Engineer: The target is a HicA family toxin from a type II toxin-antitoxin system: MRRHSSTGLGELRDVRPEEAIRAFIRAGGIMRAGKGSHVNIQMPNGQSVTLVRSRADVKIGLLKDMLKRAGISQEEFLRHLGRRR

The starting design is a 75-residue minibinder: MSAREFYEILRRYVRLIERAESEAELNAISDRFVDEIQRAQSKMPPEYRRAFREVAREFYEHYFDVWDRIERRAA

A model of the two together, with the target as the first chain:
Amino acid sequence: MRRHSSTGLGELRDVRPEEAIRAFIRAGGIMRAGKGSHVNIQMPNGQSVTLVRSRADVKIGLLKDMLKRAGISQEEFLRHLGRRR
Amino acid sequence: MSAREFYEILRRYVRLIERAESEAELNAISDRFVDEIQRAQSKMPPEYRRAFREVAREFYEHYFDVWDRIERRAA
């Protein structure tokens, strides 16, 4: 049983903030630096996502919420991360 | 007005960020890029949206190259 590699959610693990930011920009986002280490990315659907530029990985639940808000499928996002074809 | 303005803004701001030596400096320049490129877009019909997005995407690839360099120096 190959439980880790078959879920897709495991492939959203270990995403650093800058990787997520790059993927959102590749999906059409426009980035502005916010106060402190905050980054706001306005997506083509008019919604925005906010990330904090830190060394800590972005929590999977937060990523899923951001994808939903941005109107981006997990498969599309994984492609922009370079983790899918 | 034409999509040329977008590419002229791109060239100018890529040169500016290549000299940035801190994250704060890089982000200040990047925010000015966004202000200028969105101002240029607001003067154009919506069909120029593709050129706008191409230019923005190219700028951010340079942005992250510079950001990675600054991060490595701070390490």
């Amino acid at each position: 049983m190959r439980r880790h590699s078959s879920t897709g959610l495991g492939e959203l693990r270990d995403v650093r903030p800058e990787e997520a930011i790059r993927a959102f920009i590749r999906a059409g986002g426009i980035m502005r630096a916010g106060k402190g280490s905050h980054v706001n990315i306005q997506m083509p659907n008019g919604q925005s996502v906010t990330l904090v530029r830190s060394r800590a990985d972005v929590k999977i639940g937060l990523l899923k919420d951001m994808l939903k808000r941005a109107g981006i499928s997990q498969e599309e996002f994984l492609r922009h991360l370079g983790r899918r074809r | 007005m034409s999509a040329r303005e977008f590419y002229e803004i791109l060239r100018r701001y890529v040169r500016l960020i290549e000299r940035a030596e801190s994250e704060a400096e890089l982000n200040a320049i990047s925010d000015r890029f966004v202000d200028e490129i969105q101002r240029a877009q607001s003067k154009m019909p919506p069909e120029y949206r593709r050129a706008f997005r191409e230019v923005a995407r190219e700028f951010y690839e340079h942005y992250f190259d510079v950001w990675d360099r600054i991060e490595r120096r701070a390490a």

Where do they meet?

Analyst: Binder helices 2 and 3 cover a target strand running from I30 to A33, a target helix bearing E18, I21, R22, I25 and R26, and the target's loop residue R53. The structures and effects described here are computed predictions, with no binding measurements behind them. Each mutant is made from, and compared with, the best design so far, which we call the template.

Engineer: Binder V34, on helix 2, rests against target I30 and R32. True or false: V34->Q would cost predicted binding.

Analyst: True, and the predicted loss is large. The mutant cannot be placed reliably on the target. A longer, polar side chain probably suits the hydrocarbon of target I30 poorly.

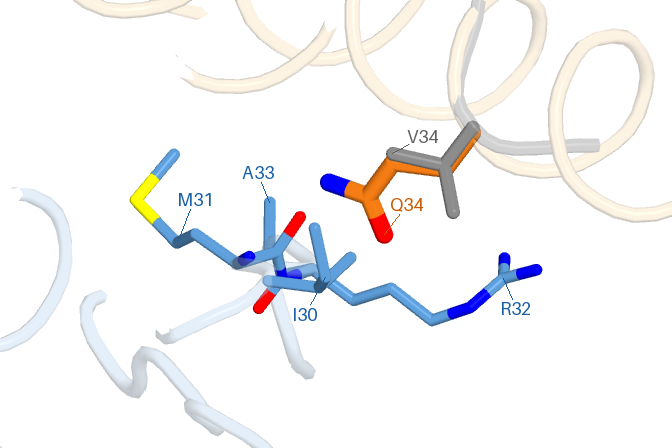
V34->Q laid onto the template's pose, with the old side chain gray, the new one orange, and target I30, M31, R32 and A33 blue. Only one of the repeated predictions is pictured each time, with dashes for its possible hydrogen bonds; the text follows the consensus of the predictions, so the two can differ.

Engineer: Next door, binder D35 forms a salt bridge with target R32. Say whether D35->Q raises predicted binding.

Analyst: It doesn't; it is expected to lower it. The binding geometry becomes uncertain, so contacts cannot explain why. Glutamine's extra length may place its polar end awkwardly.

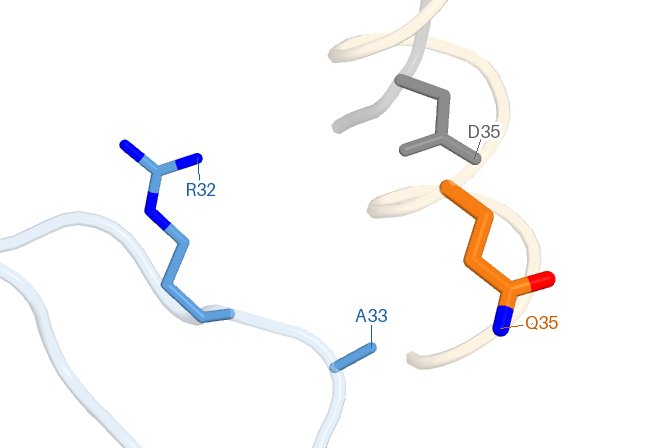
D35->Q beside target R32 and A33.

Engineer: The binder's own R53, on helix 3, only grazes target G28 and P44. Briefly: R53->Y and binding?

Analyst: A large predicted improvement, and this mutant becomes the template. Y53 lies against target I30 and P44, where its ring plausibly covers nonpolar surface better than a flexible, charged arginine. Binder D31 also gains contact with target R32 and a hydrogen bond to the target's G34 backbone, while binder E23 loses its salt bridge to target R53.

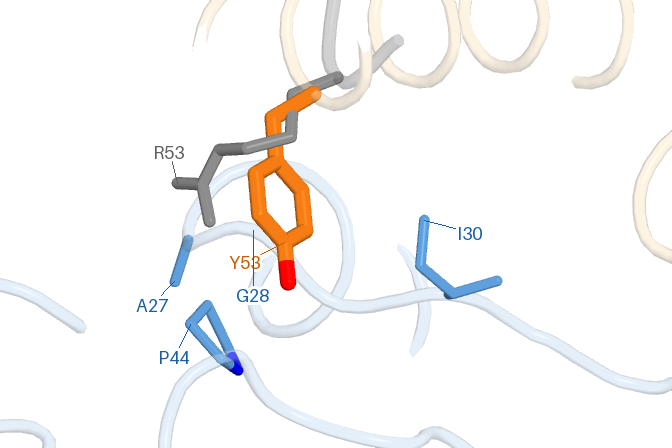
Binder R53->Y with target A27, G28, I30 and P44.

Engineer: Binder F64, on helix 3, leans on target R22 and I25. Predict the direction in which F64->A shifts affinity.

Analyst: Downward; predicted affinity drops steeply, and no dependable arrangement of the complex emerges. A methyl group presumably cannot fill the space the ring occupies against the target helix.

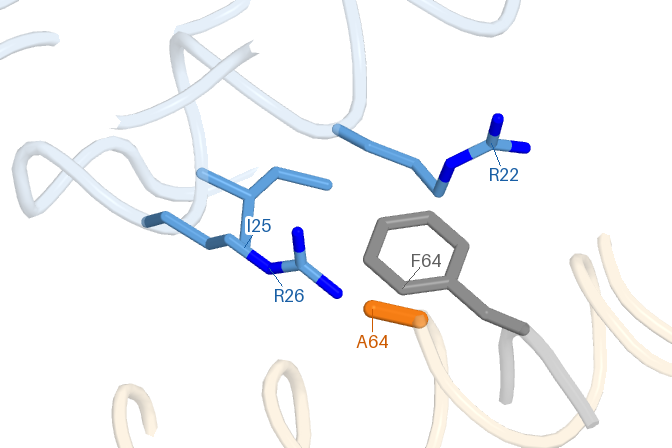
F64->A facing target R22, I25 and R26.

Engineer: Binder S30, on helix 2, just brushes target M31. True or false: S30->N would cost some binding.

Analyst: False; predicted binding is about the same, and the template keeps serine. N30 hydrogen-bonds to the target's M31 backbone and binder W67 to target E18, but binder Y53 loses contact with target P44. The gains and the loss may cancel.

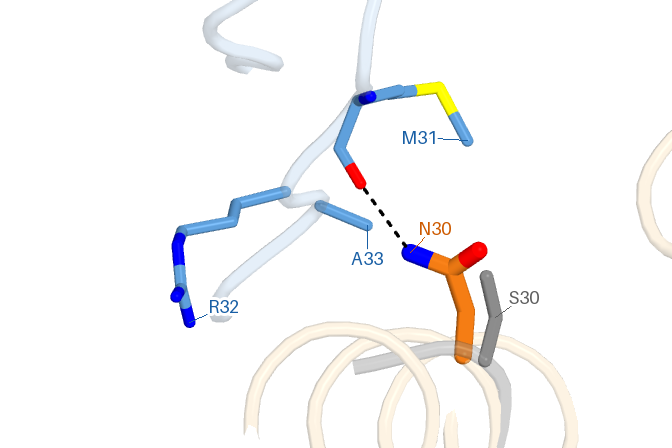
S30->N alongside target M31, R32 and A33.

Engineer: Back to binder F64, against target R22 and I25. Say whether F64->L raises binding.

Analyst: It doesn't; modelled binding falls sharply. Leucine reaches target R22, I25 and R26, but the binder shifts. Helix 3 picks up contacts with target I30, I25 and R22, while helix 2 gives up some with target R32, A33 and G34. Being hydrophobic seems insufficient here; the ring's size and shape may set how both helices sit.

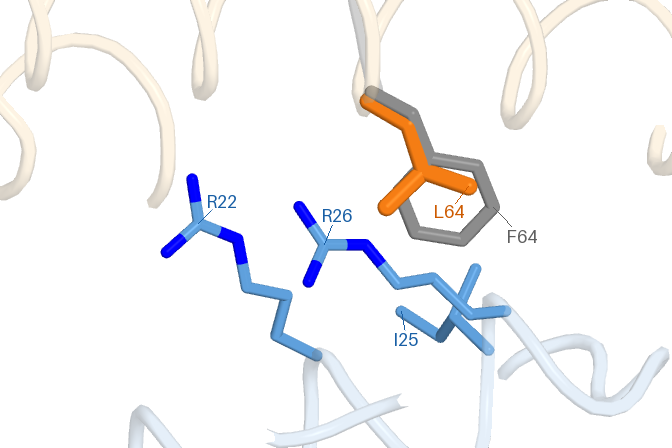
F64->L near target R22, I25 and R26, with the old binder laid onto the new pose.

Engineer: Binder Y60, on helix 3, nestles among target I25, I30 and M31 and hydrogen-bonds to the M31 backbone. Briefly: Y60->W and binding?

Analyst: It is predicted to impair it severely. Tryptophan still meets target I25 and M31, but loses the I30 contact and the hydrogen bond. The bulkier ring, with no hydroxyl, probably cannot match tyrosine's fit against the strand.

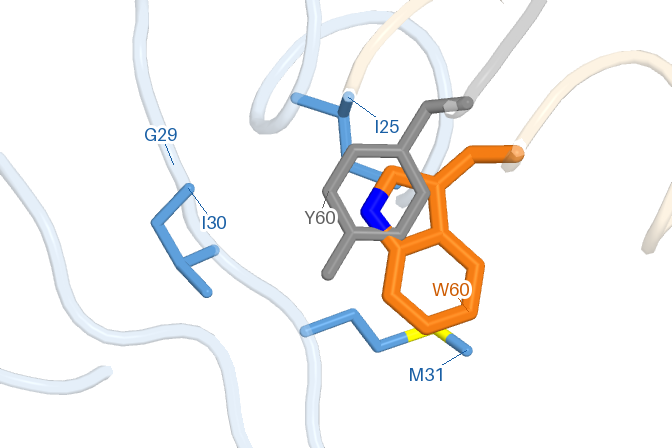
Y60->W amid target I25, G29, I30 and M31.

Engineer: Take the same tyrosine, with the same packing and backbone bond. Which way does Y60->V shift affinity?

Analyst: Far downward, by prediction. Valine also keeps target I25 and M31 while losing I30 and the hydrogen bond, and binder V34 comes off target I30 too. Similar losses with larger and smaller residues suggest that this spot needs tyrosine's combination of reach and hydroxyl.

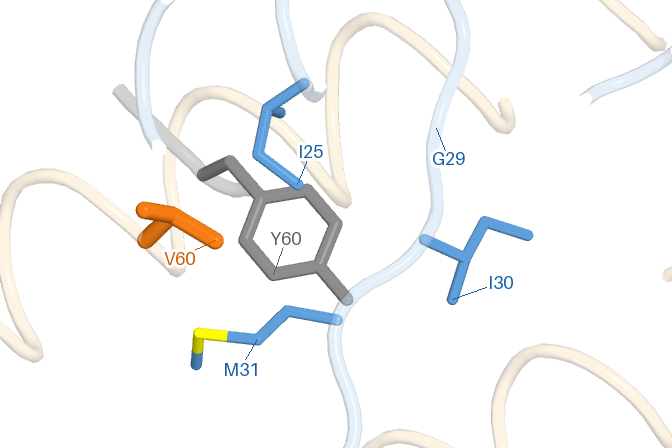
Y60->V amid target I25, G29, I30 and M31.

Engineer: Binder Y53 covers target I30 and P44. True or false: Y53->T would cost binding.

Analyst: True, much predicted binding is lost. Threonine makes no lasting contact, and binder Y60 loses touch with target I30. Binder E23 regains its salt bridge, but binder D68 ends up near the like charge of target E18. Together with the arginine result, this points to the value of a ring that reaches the nonpolar patch.

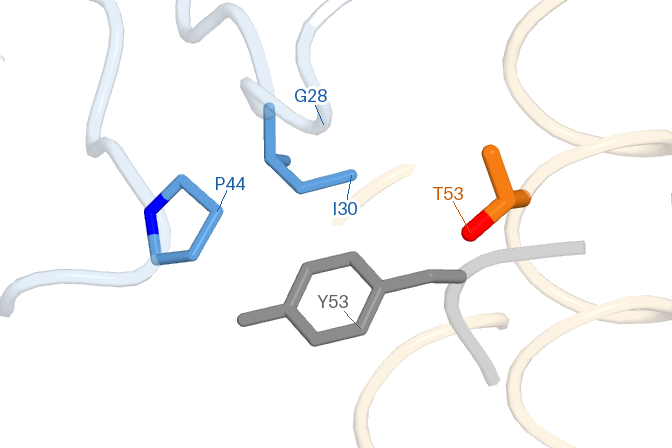
Y53->T with target G28, I30 and P44.

Engineer: Binder E61, on helix 3, makes a salt bridge to target R26. Say whether E61->K raises binding.

Analyst: It doesn't; computed binding is far weaker. Lysine finds no steady partner, and binder Y53 slips off target P44. The likely cause is the missing salt bridge, perhaps compounded by a positive charge facing an arginine-bearing helix.

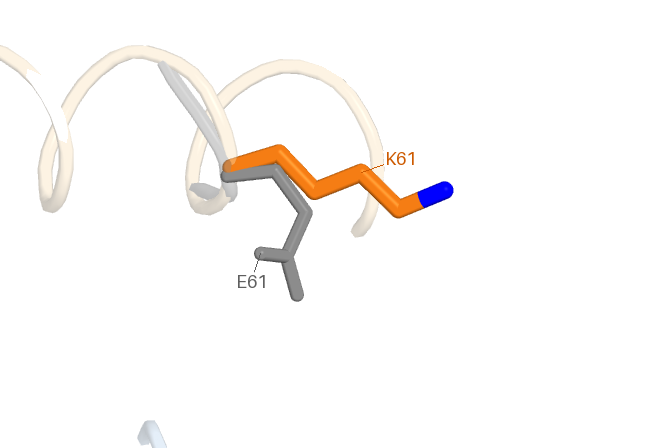
E61->K, with the old binder laid onto the new pose and no target residue near enough to draw.

Engineer: Binder Q38, on helix 2, hydrogen-bonds to target R32. Briefly: Q38->W and binding?

Analyst: Essentially no predicted effect, so the template keeps glutamine. Tryptophan only skims target I30, R32 and Q42. The hydrogen bond looks dispensable, and the position probably lies at the rim, with room for bulk.

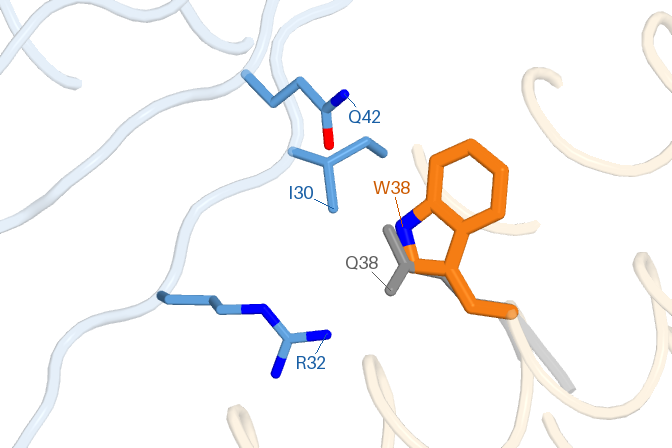
Q38->W near target I30, R32 and Q42.

Engineer: Binder D31, on helix 2, touches target R32 and hydrogen-bonds to the target backbone at A33 and G34. Predict the direction in which D31->I shifts affinity.

Analyst: Downward; a large drop is expected. Isoleucine sits against target A33 without those bonds. Binder N27, V34 and Y63 also lose links to target A33, R32 and R53, respectively. A nonpolar side chain probably leaves this stretch of backbone without a polar partner.

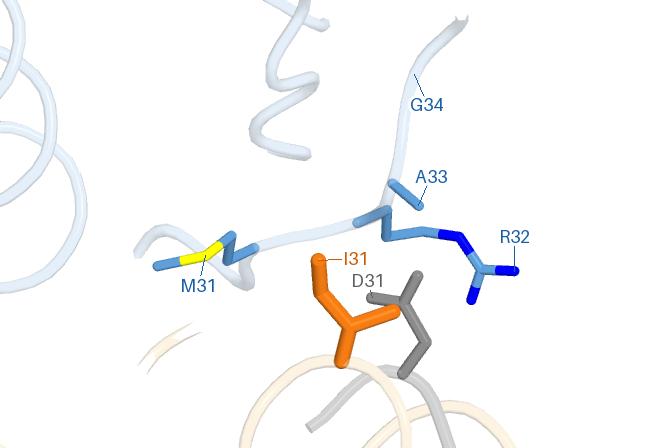
D31->I against target M31, R32, A33 and G34.

Engineer: Return to binder E61 and its salt bridge with target R26. True or false: E61->Y would cost binding.

Analyst: True, with a heavy predicted loss. Tyrosine holds no stable contact, and binder W67 parts from target R53. Since a neutral replacement suffers as well as a positive one, losing the salt bridge is the simplest shared explanation.

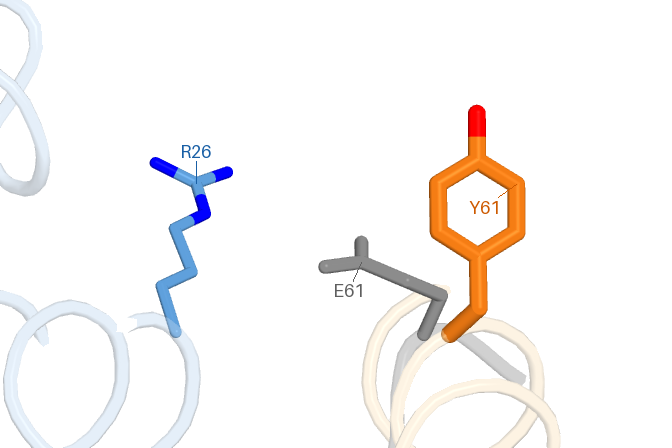
E61->Y opposite target R26.

Engineer: In the template, binder N27, on helix 2, touches target A33 and hydrogen-bonds to target R53. Say whether N27->W raises binding.

Analyst: It doesn't; it greatly lowers predicted binding. Tryptophan spreads over target M31, A33, V39 and R53, yet target R53 loses its hydrogen bonds from both this position and binder Y63. Broader contact apparently does not make up for disturbing those polar links.

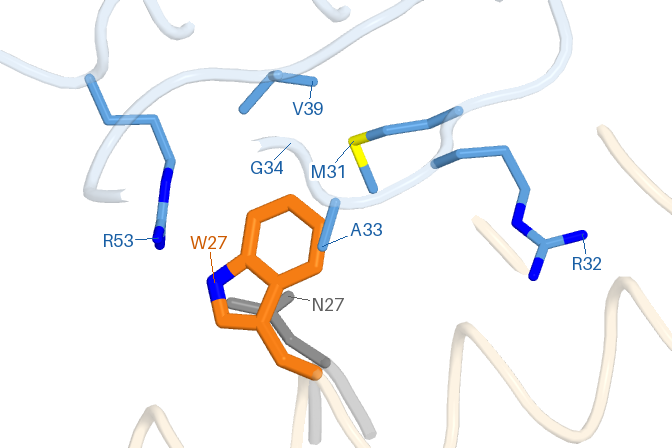
N27->W among target M31, R32, A33, G34, V39 and R53.

Engineer: Consider binder D31 again, touching target R32 and bonded to the target's A33 and G34 backbone. Briefly: D31->N and binding?

Analyst: It improves predicted binding, and this mutant becomes the template. N31 keeps only the bond to target A33, so the R32 and G34 contacts appear optional. The contacts don't explain the gain, though a neutral amide may be easier to bury than a charged carboxylate.

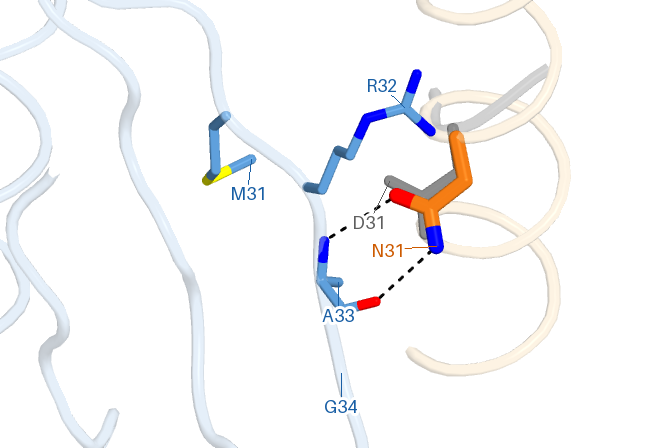
D31->N against target M31, R32, A33 and G34.

Engineer: Binder D35 still has its salt bridge to target R32. Which way does D35->S shift affinity?

Analyst: Neither way; predicted affinity is about unchanged, and aspartate stays. Serine hydrogen-bonds to target R32. A short polar residue seems sufficient where the longer glutamine is not, although those two mutants come from different templates.

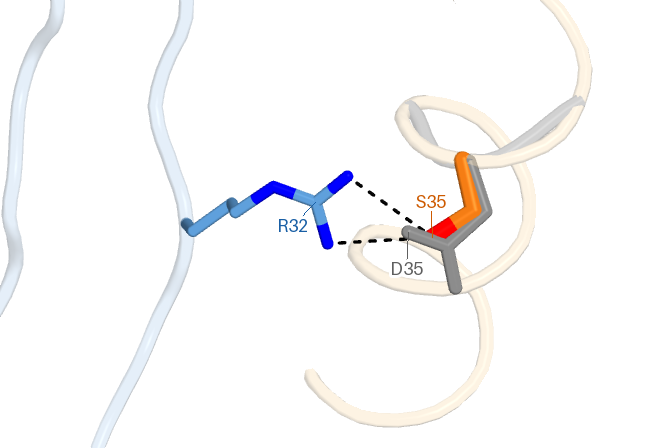
D35->S beside target R32.

Engineer: Which design comes out best overall?

Analyst: The one carrying R53->Y and D31->N, which is predicted to bind far better than the start, with a confidently modelled interface: MSAREFYEILRRYVRLIERAESEAELNAISNRFVDEIQRAQSKMPPEYRRAFYEVAREFYEHYFDVWDRIERRAA

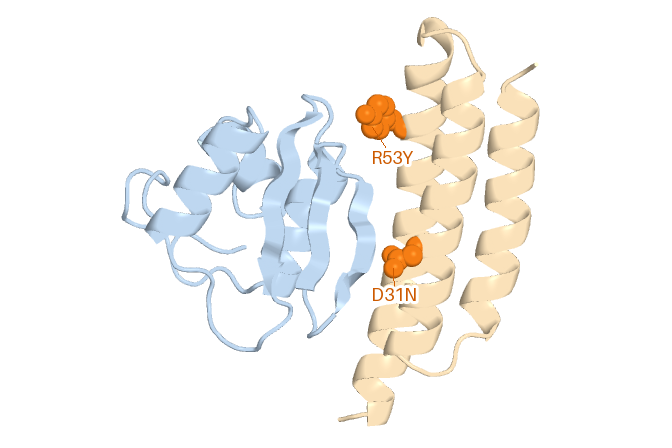
The whole final complex, with the target pale blue, the binder pale orange, and the replacements N31 and Y53 as orange spheres.

Engineer: So what does this target want from a binder?

Analyst: The predictions favor an aromatic core on binder helix 3: Y53 over target I30 and P44, Y60 among target I25, I30 and M31 with its backbone hydrogen bond, and F64 against target I21, R22 and I25. Beside that core, they favor an acidic residue at binder position 61 to pair with target R26.

On binder helix 2, they favor a compact nonpolar V34 against target I30 and R32, and small polar residues at 27 and 31, with N31 bonding to the target's A33 backbone. Binder position 35 accepts aspartate or serine, while 30 tolerates asparagine and 38 tryptophan without gain.

They argue against shrinking or reshaping the binder's core rings, removing the acid at 61, placing glutamine at 34 or 35, and putting bulky hydrophobic residues at 27 or 31. Touching more of this target does not by itself improve predicted binding; shape and well-placed polar groups appear to matter more.